Reading side-chain swaps in a minibinder against a bacterial VOC domain-containing protein

The target, a bacterial VOC domain-containing protein: MIEPRIDHVGLNVSDLEESIEFYSLLFGFHVIEKWDEPKQAFVGKDRVVLGLMESPDYNFRSYTKAHIAFPCRPSAFGGIVDKVNELASEIVSGPKSQRGGESILFRDPSGNILEVCYPALIEAENET

The starting minibinder: SNPERLAALVSGRGTAEDRRAVVRGTIEDPLTKYLSRVTRNQAKLAAKEAREAGDTEELRRQQSVARTAQGLLDEAKRLQ

This is the structural model for those sequences.
């Protein structure tokens, strides 16, 4: 029996070291594996993994709404907003009320859009 | 604080004491290191955009920001 689930998400980044530092500071991600040619890394914590692929000319500031959403506990949301501000990240939307909870959308330093929100959608569907 | 010292340095209002603190922080504090790097990279991007727009004053300003942030990163690396 095969049940699909996300193994990792790949992101283009403009500066690999910058993004490694960002995700370490924001989520406590650590480097799982890293290459110098081509410049790439897997970063993550627990069961979450991002693939960071360096492309120096990359700038994700077009009109796309594509993003990755991470759940948080309600009590953690304010601290996440504080970290987003400390990292000088561009806020795209929020903090705002949504689905009986809160949401913030912001850019990583390469322009990729992230969301942190509660309540989680997956817990409502798949958790036992 | 080092974020405030970094801002002063890149705007031309920083002191030698500010520079020493931010260099130290770039070695010892992951947040200060990240902010130095992202400041450099954002200034490089802004300079490219200013050049394409023909905005000579903004180009010169952003190139100065990038050089200041790069100097902090380089000195931190040498002292490490």
């Amino acid at each position: 029996m095969i049940e699909p689930r996300i193994d990792h998400v790949g992101l283009n980044v403009s500066d690999l070291e910058e993004s490694i530092e960002f995700y370490s500071l924001l989520f406590g991600f650590h480097v799982i594996e890293k290459w110098d040619e081509p410049k790439q890394a897997f970063v993550g914590k627990d069961r979450v993994v991002l693939g960071l692929m360096e492309s120096p000319d990359y700038n994700f500031r077009s009109y796309t709404k594509a993003h990755i959403a991470f759940p948080c506990r309600p009590s953690a949301f304010g601290g996440i907003v504080d970290k987003v501000n400390e990292l000088a990240s561009e806020i795209v939307s929020g903090p705002k009320s949504q689905r009986g909870g809160e949401s913030i959308l912001f850019r990583d330093p390469s322009g990729n859009i992230l969301e942190v929100c509660y309540p989680a959608l997956i817990e409502a569907e798949n958790e036992t | 604080s080092n974020p405030e010292r970094l801002a002063a340095l890149v705007s031309g209002r920083g002191t030698a004491e500010d520079r020493r603190a931010v260099v130290r922080g770039t070695i010892e504090d992951p947040l200060t290191k990240y902010l130095s790097r992202v400041t450099r990279n954002q200034a490089k991007l802004a300079a490219k955009e200013a050049r394409e727009a023909g905005d000579t004053e903004e180009l010169r300003r952003q190139q100065s920001v990038a050089r200041t942030a790069q100097g902090l990163l380089d000195e931190a690396k040498r002292l490490q």

Every structure and binding outcome here is computed, and none has been measured.

1. Is histidine in place of the binder's Val38 predicted to make it stickier to the target? Result: yes, stickier in the model. In the binder's third helix, valine simply rests against the target's Glu18. Histidine hydrogen-bonds to that carboxylate and leans on the target's Pro109, which the binder's Tyr34 releases. Giving the acid a polar partner probably helps. This variant becomes the template, the best design so far, on which further swaps are made.

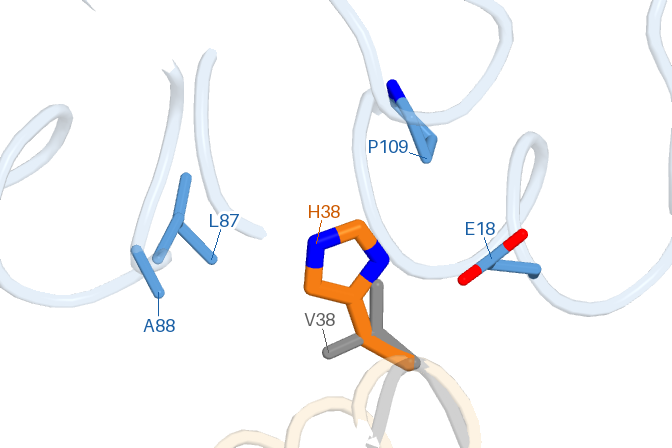
Histidine in place of Val38 beside target Glu18 and Pro109, with the old side chain gray, the new one orange and target residues blue. The close-ups each come from a single predicted structure, whose polar contacts are dashed; the description keeps to bonds found in a majority of the models.

2. Does methionine in place of the binder's Leu45 make the modelled association less stable? Result: no, predicted stability is about the same. Leucine, farther along the third helix, lies against the target's Asn59, which methionine only grazes. That contact seems to matter little, and the template keeps leucine.

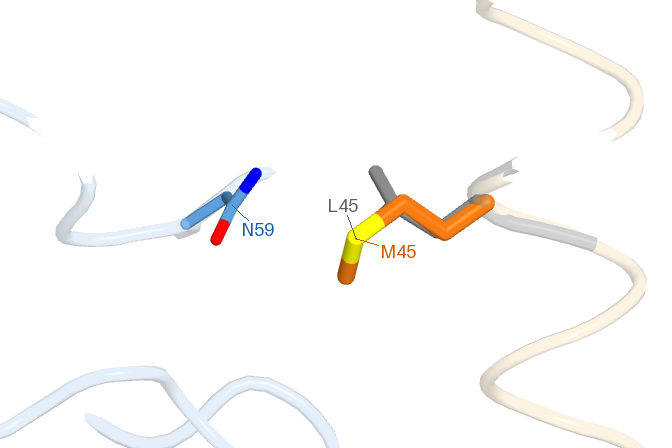
Methionine in place of Leu45, near target Asn59.

3. Are tyrosine in place of the binder's Arg19 and methionine in place of its Leu31 together a predicted gain or loss for binding? Result: seemingly a gain. Position 19, in the second helix, has no lasting target contact with either residue. In the third helix, Leu31 only skims the target's Leu25, Glu86 and Leu87, whereas flexible methionine settles against all three. A better fit on this largely greasy patch is plausible, though neither swap is tested alone. Both enter the template.

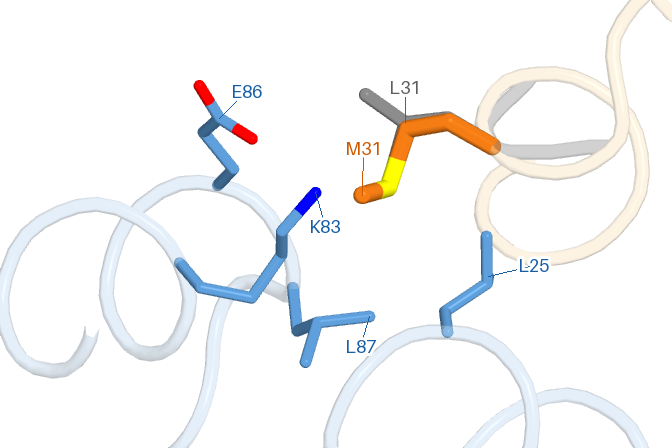
Methionine in place of Leu31, with target Leu25, Lys83, Glu86 and Leu87.

4. Should asparagine in place of the binder's Met31 make it stickier in the model? Result: no, it is predicted to be far less sticky. The short amide hydrogen-bonds to the target's Lys83 but abandons Leu25, Glu86 and Leu87. The binder's Arg37 also fits less closely against target Glu21, while its Lys33 gains a salt bridge there. These polar additions apparently cannot replace the nonpolar contact, so methionine stays.

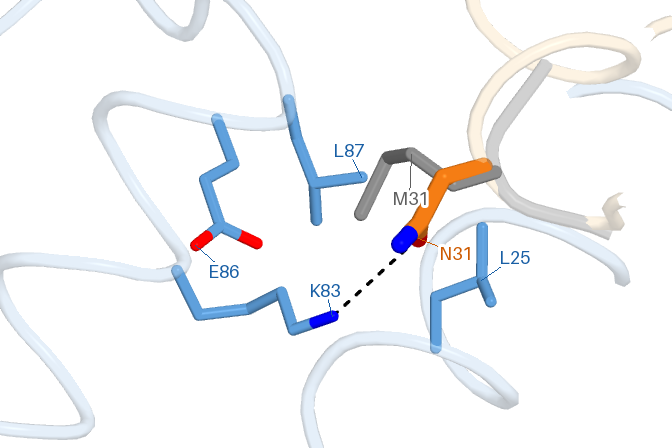
Asparagine in place of Met31, with target Leu25, Lys83, Glu86 and Leu87.

5. Is methionine in place of the binder's Leu35 expected to destabilize the association? Result: no, computed stability hardly changes. From the third helix, both side chains nestle against the target's Leu87, suggesting that either hydrophobic residue serves. The template retains leucine.

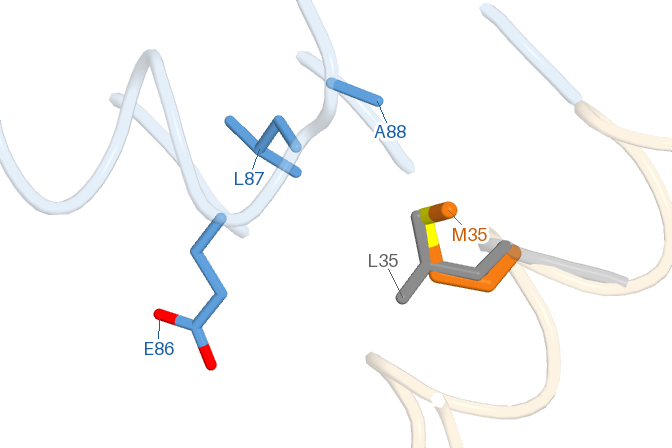
Methionine in place of Leu35, with target Glu86, Leu87 and Ala88.

6. Would you call arginine in place of the binder's Gln42 a gain or a loss for predicted binding? Result: seemingly a wash. Glutamine, in the third helix, brushes the target's Pro109, and arginine reaches far enough to hydrogen-bond to that residue's backbone. The bond may only just repay the cost of pinning down a long side chain. Glutamine remains.

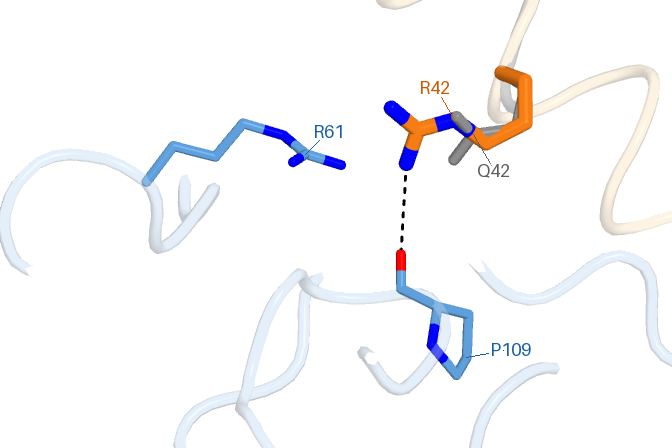
Arginine in place of Gln42, with target Arg61 and Pro109.

7. Do aspartate in place of the binder's Arg37 and glutamine in place of its Asn41 make it stickier in the prediction? Result: no, far less sticky as modelled. Both sit in the third helix. Arginine lies along the target's Glu17, Glu18 and Glu21, forming a salt bridge with the last; aspartate instead brings negative charge close to target Asp15 and Glu18. Asparagine hydrogen-bonds to both Asp15 and Glu18, but glutamine engages only Asp15. The binder's Arg40 also loses its salt bridge to Asp15. Repulsion is a likely contributor, though the two swaps cannot be separated, and neither is kept.

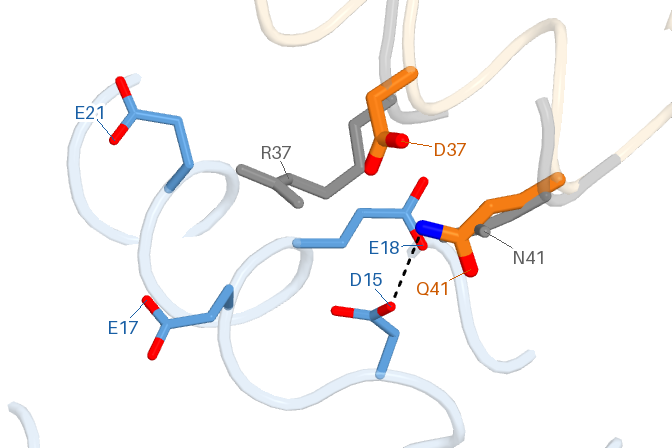
Aspartate in place of Arg37 and glutamine in place of Asn41, with target Asp15, Glu17, Glu18 and Glu21.

8. Does leucine in place of the binder's Arg40 make the computed association less stable? Result: yes, it is predicted to be less stable. From the third helix, arginine forms a salt bridge with the target's Asp15, while leucine finds no consistent partner. The binder's Arg37 takes over Asp15 but gives up target Glu21. One arginine apparently cannot cover both acids, so Arg40 stays.

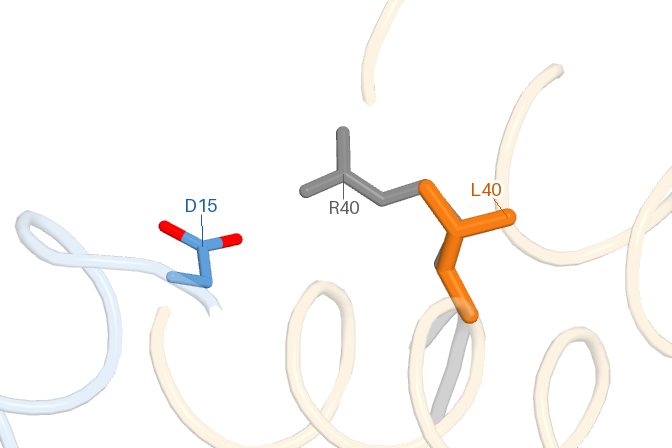
Leucine in place of Arg40, near target Asp15.

9. Is histidine in place of the binder's Arg37 a gain or a loss for modelled binding? Result: seemingly a loss. Shorter and mostly uncharged, histidine only grazes the target's Glu18, where arginine spans three glutamates and pairs with Glu21. The binder's Lys33 picks up a salt bridge to Glu21 without making up the difference. Reach and positive charge probably both count, and the template keeps arginine.

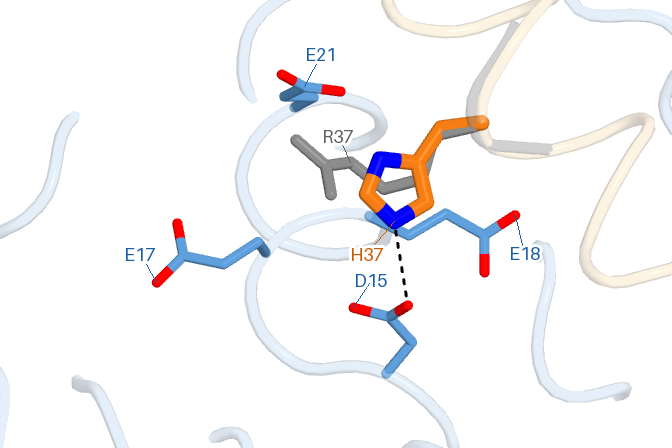
Histidine in place of Arg37, with target Asp15, Glu17, Glu18 and Glu21.

10. Is aspartate in place of the binder's Tyr34 expected to make it stickier? Result: no, far less sticky by prediction. Tyrosine projects from the third helix onto the target's Glu18, Glu21, Phe22, Leu25 and Leu87. With aspartate, the model finds no reliable placement for the binder. Trading a broad ring for a small acid presumably uncovers the hydrophobic residues and repels the glutamates. Tyrosine stays.

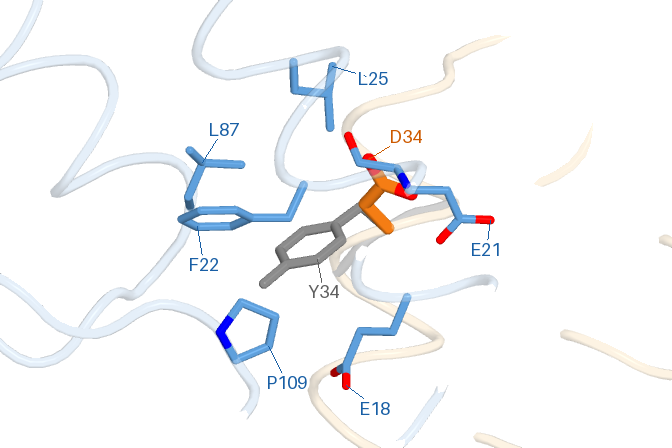
Aspartate in place of Tyr34, overlaid on the template's pose, with target Glu18, Glu21, Phe22, Leu25 and Leu87.

11. Do phenylalanine in place of the binder's Asn41 and aspartate in place of its Glu49 destabilize the modelled association? Result: yes, it is predicted to be far less stable. In the template, Asn41 hydrogen-bonds to the target's Asp15 and Glu18, while Glu49, two helical turns on, just brushes target Asn59. The variant has no trustworthy pose, so its contacts cannot be read. A bulky ring cannot supply those hydrogen bonds, but this pair alone does not show which swap is responsible. The template is unchanged.

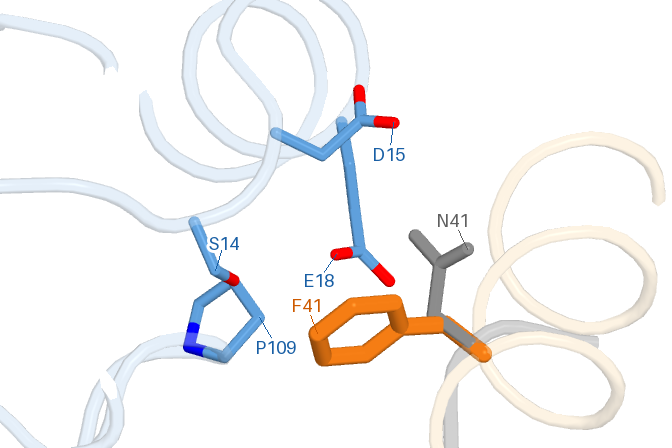
Phenylalanine in place of Asn41, with target Ser14, Asp15, Glu18 and Pro109.

12. What about aspartate in place of the binder's Glu49 on its own, a predicted gain or loss? Result: seemingly a gain. Where glutamate only skims the target's Asn59, the shorter acid forms a salt bridge with target Arg61, and the binder's Leu45 now rests on that arginine too. The charge is unchanged, so its placement probably matters. This also points to phenylalanine as the trouble in the previous variant. Asp49 joins the template.

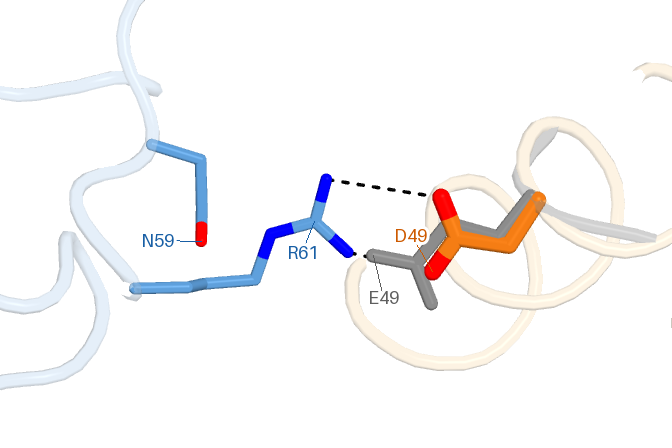
Aspartate in place of Glu49, with target Asn59 and Arg61.

13. Does leucine in place of the binder's Asn41 make it stickier, according to the model? Result: no, it is predicted to be far less sticky. Leucine still touches the target's Glu18 but cannot hydrogen-bond to it or to Asp15. The binder's Arg37 also loses close contact with target Glu17 and Glu21, and its Arg40 loses the Asp15 salt bridge. Since the two residues are similar in size, the amide's chemistry seems to hold this network together. Asparagine stays.

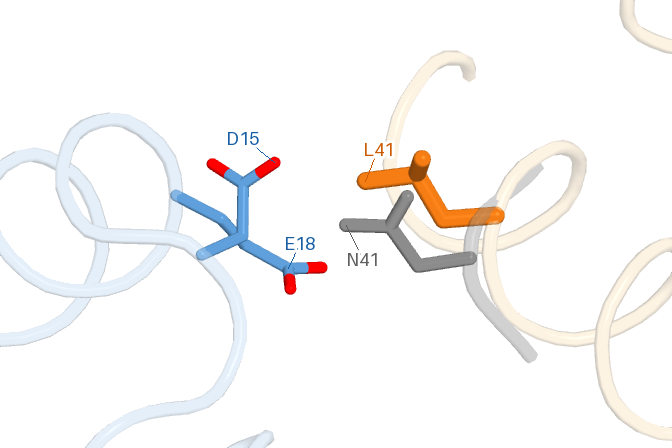
Leucine in place of Asn41, with target Asp15 and Glu18.

14. Is lysine in place of the binder's Tyr34 predicted to make the association less stable? Result: yes, far less stable in the model. A positive charge might seem to suit the target's Glu18 and Glu21, yet no dependable pose emerges. With both charges faring badly here, the likely need is the ring's broad cover of target Phe22, Leu25 and Leu87. The template keeps tyrosine.

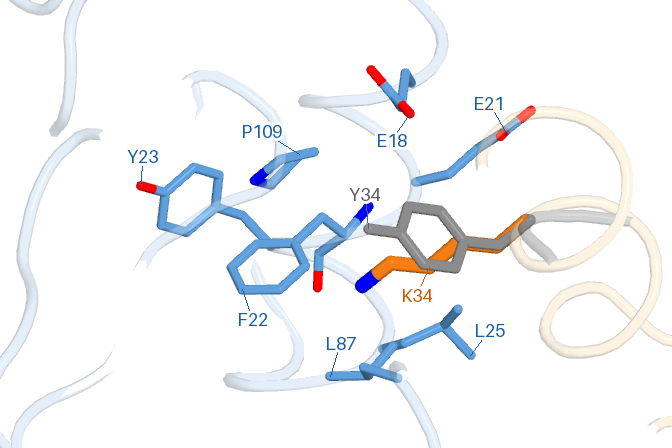
Lysine in place of Tyr34, overlaid on the template's pose, with target Glu18, Glu21, Phe22, Leu25 and Leu87.

15. Would you judge phenylalanine in place of the binder's Asp49 a gain or a loss for computed binding? Result: seemingly a large loss. The salt bridge to the target's Arg61 disappears, as does the contact between that arginine and the binder's Leu45. The ring only grazes target Asn59, and this polar spot probably offers it little. Aspartate remains.

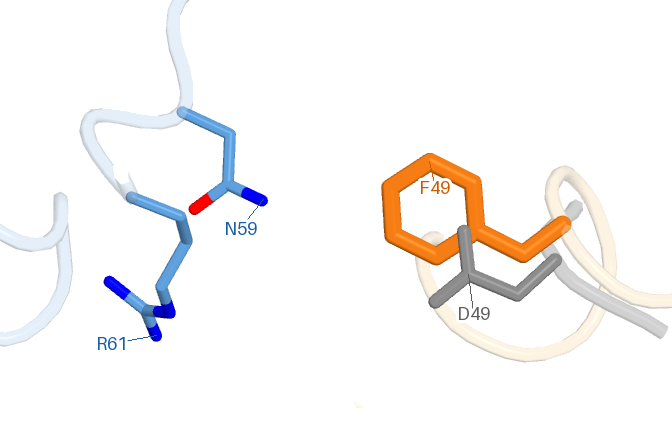
Phenylalanine in place of Asp49, with target Asn59 and Arg61.

16. Are glutamine in place of the binder's Met31 and asparagine in place of its Asp49 predicted to make it stickier? Result: no, far less sticky as computed. Glutamine keeps the target's Leu25 but lets go of Glu86 and Leu87. Uncharged asparagine loses the bridge to target Arg61 and finds no lasting substitute. The binder's Arg37 also comes away from target Glu17 and Glu21. Either swap could contribute, and neither is carried forward.

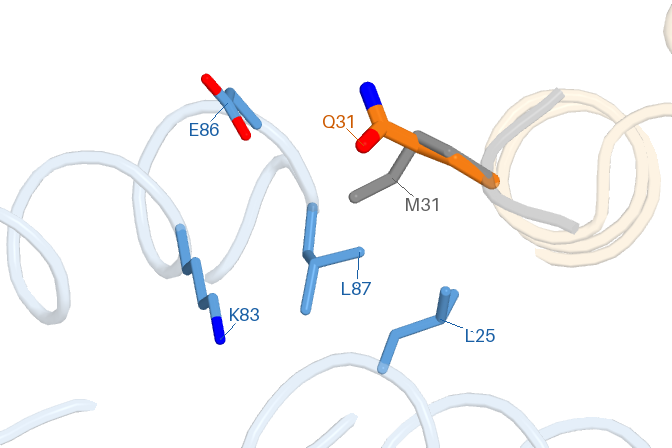
Glutamine in place of Met31, with target Leu25, Lys83, Glu86 and Leu87.

17. Does arginine in place of the binder's Met31 make the modelled association less stable? Result: yes, predicted stability falls. Arginine forms a salt bridge with the target's Glu86 but leaves Leu25 and Leu87. Elsewhere, the binder's Tyr34 regains target Pro109, and its Arg37 sits less snugly on Glu21. Covering the two leucines appears to be worth more than the new charge pair, so methionine stays.

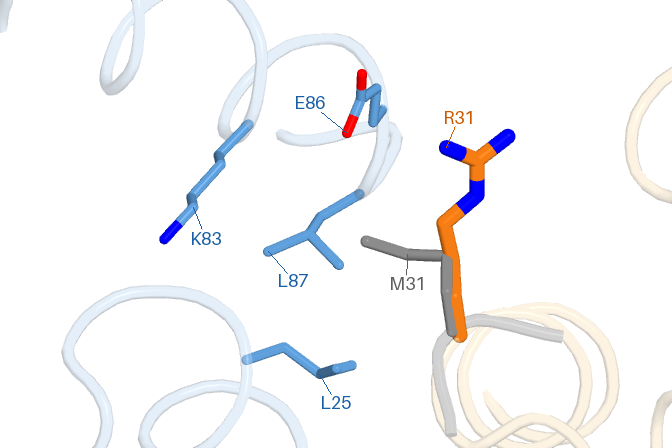
Arginine in place of Met31, with target Leu25, Lys83, Glu86 and Leu87.

18. Is valine in place of the binder's Leu45 a gain or a loss for predicted binding? Result: seemingly neither. The smaller side chain still meets the target's Asn59 but no longer reaches Arg61. As with methionine, the exact fit here appears to matter little, and the template keeps leucine.

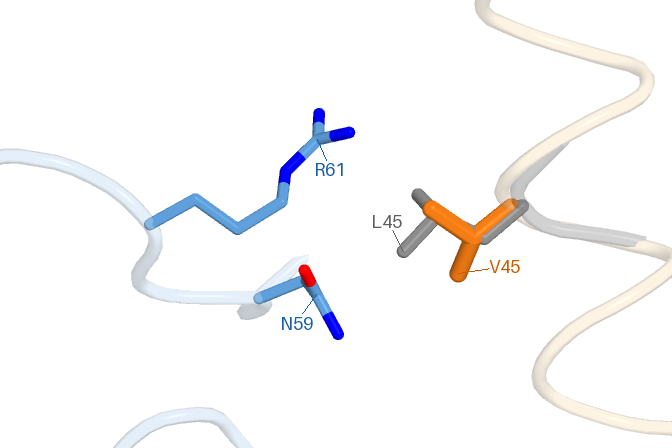
Valine in place of Leu45, with target Asn59 and Arg61.

The best design overall is variant 12, which carries Tyr19, Met31, His38 and Asp49. It has a confidently modelled interface and is predicted to bind far better than the starting design.

Its sequence: SNPERLAALVSGRGTAEDYRAVVRGTIEDPMTKYLSRHTRNQAKLAAKDAREAGDTEELRRQQSVARTAQGLLDEAKRLQ

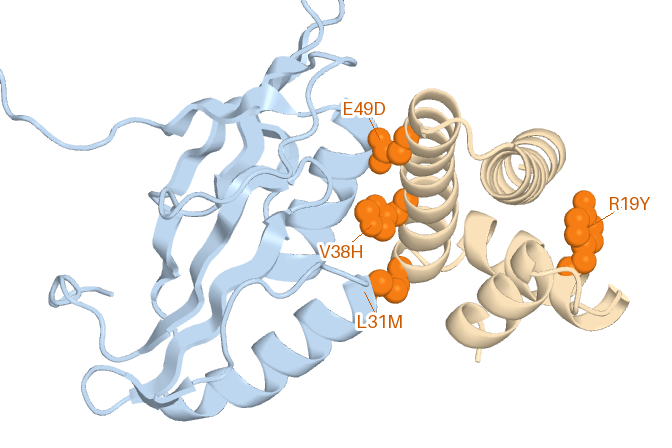
The final complex, with the target pale blue, the binder pale orange and the side chains that differ from the start as orange spheres.

For this target, the predictions favor a binder whose third helix meets three kinds of surface. The target's hydrophobic patch of Phe22, Leu25 and Leu87 calls for tyrosine's ring at binder position 34, flanked by methionine at 31 and leucine or methionine at 35. The target's acidic stretch of Asp15, Glu17, Glu18 and Glu21 calls for arginines at binder positions 37 and 40, with hydrogen bonds from histidine at 38 and asparagine at 41. The target's Arg61 is best met by a short acid, aspartate, at binder position 49.

Binder positions 42 and 45 tolerate the swaps tried. The predictions disfavor charge at 34, polar or charged residues at 31, removal of either arginine, nonpolar residues at 41 and a bulky ring at 49. They give no support to adding a hydrogen bond or salt bridge at the expense of covering the hydrophobic patch.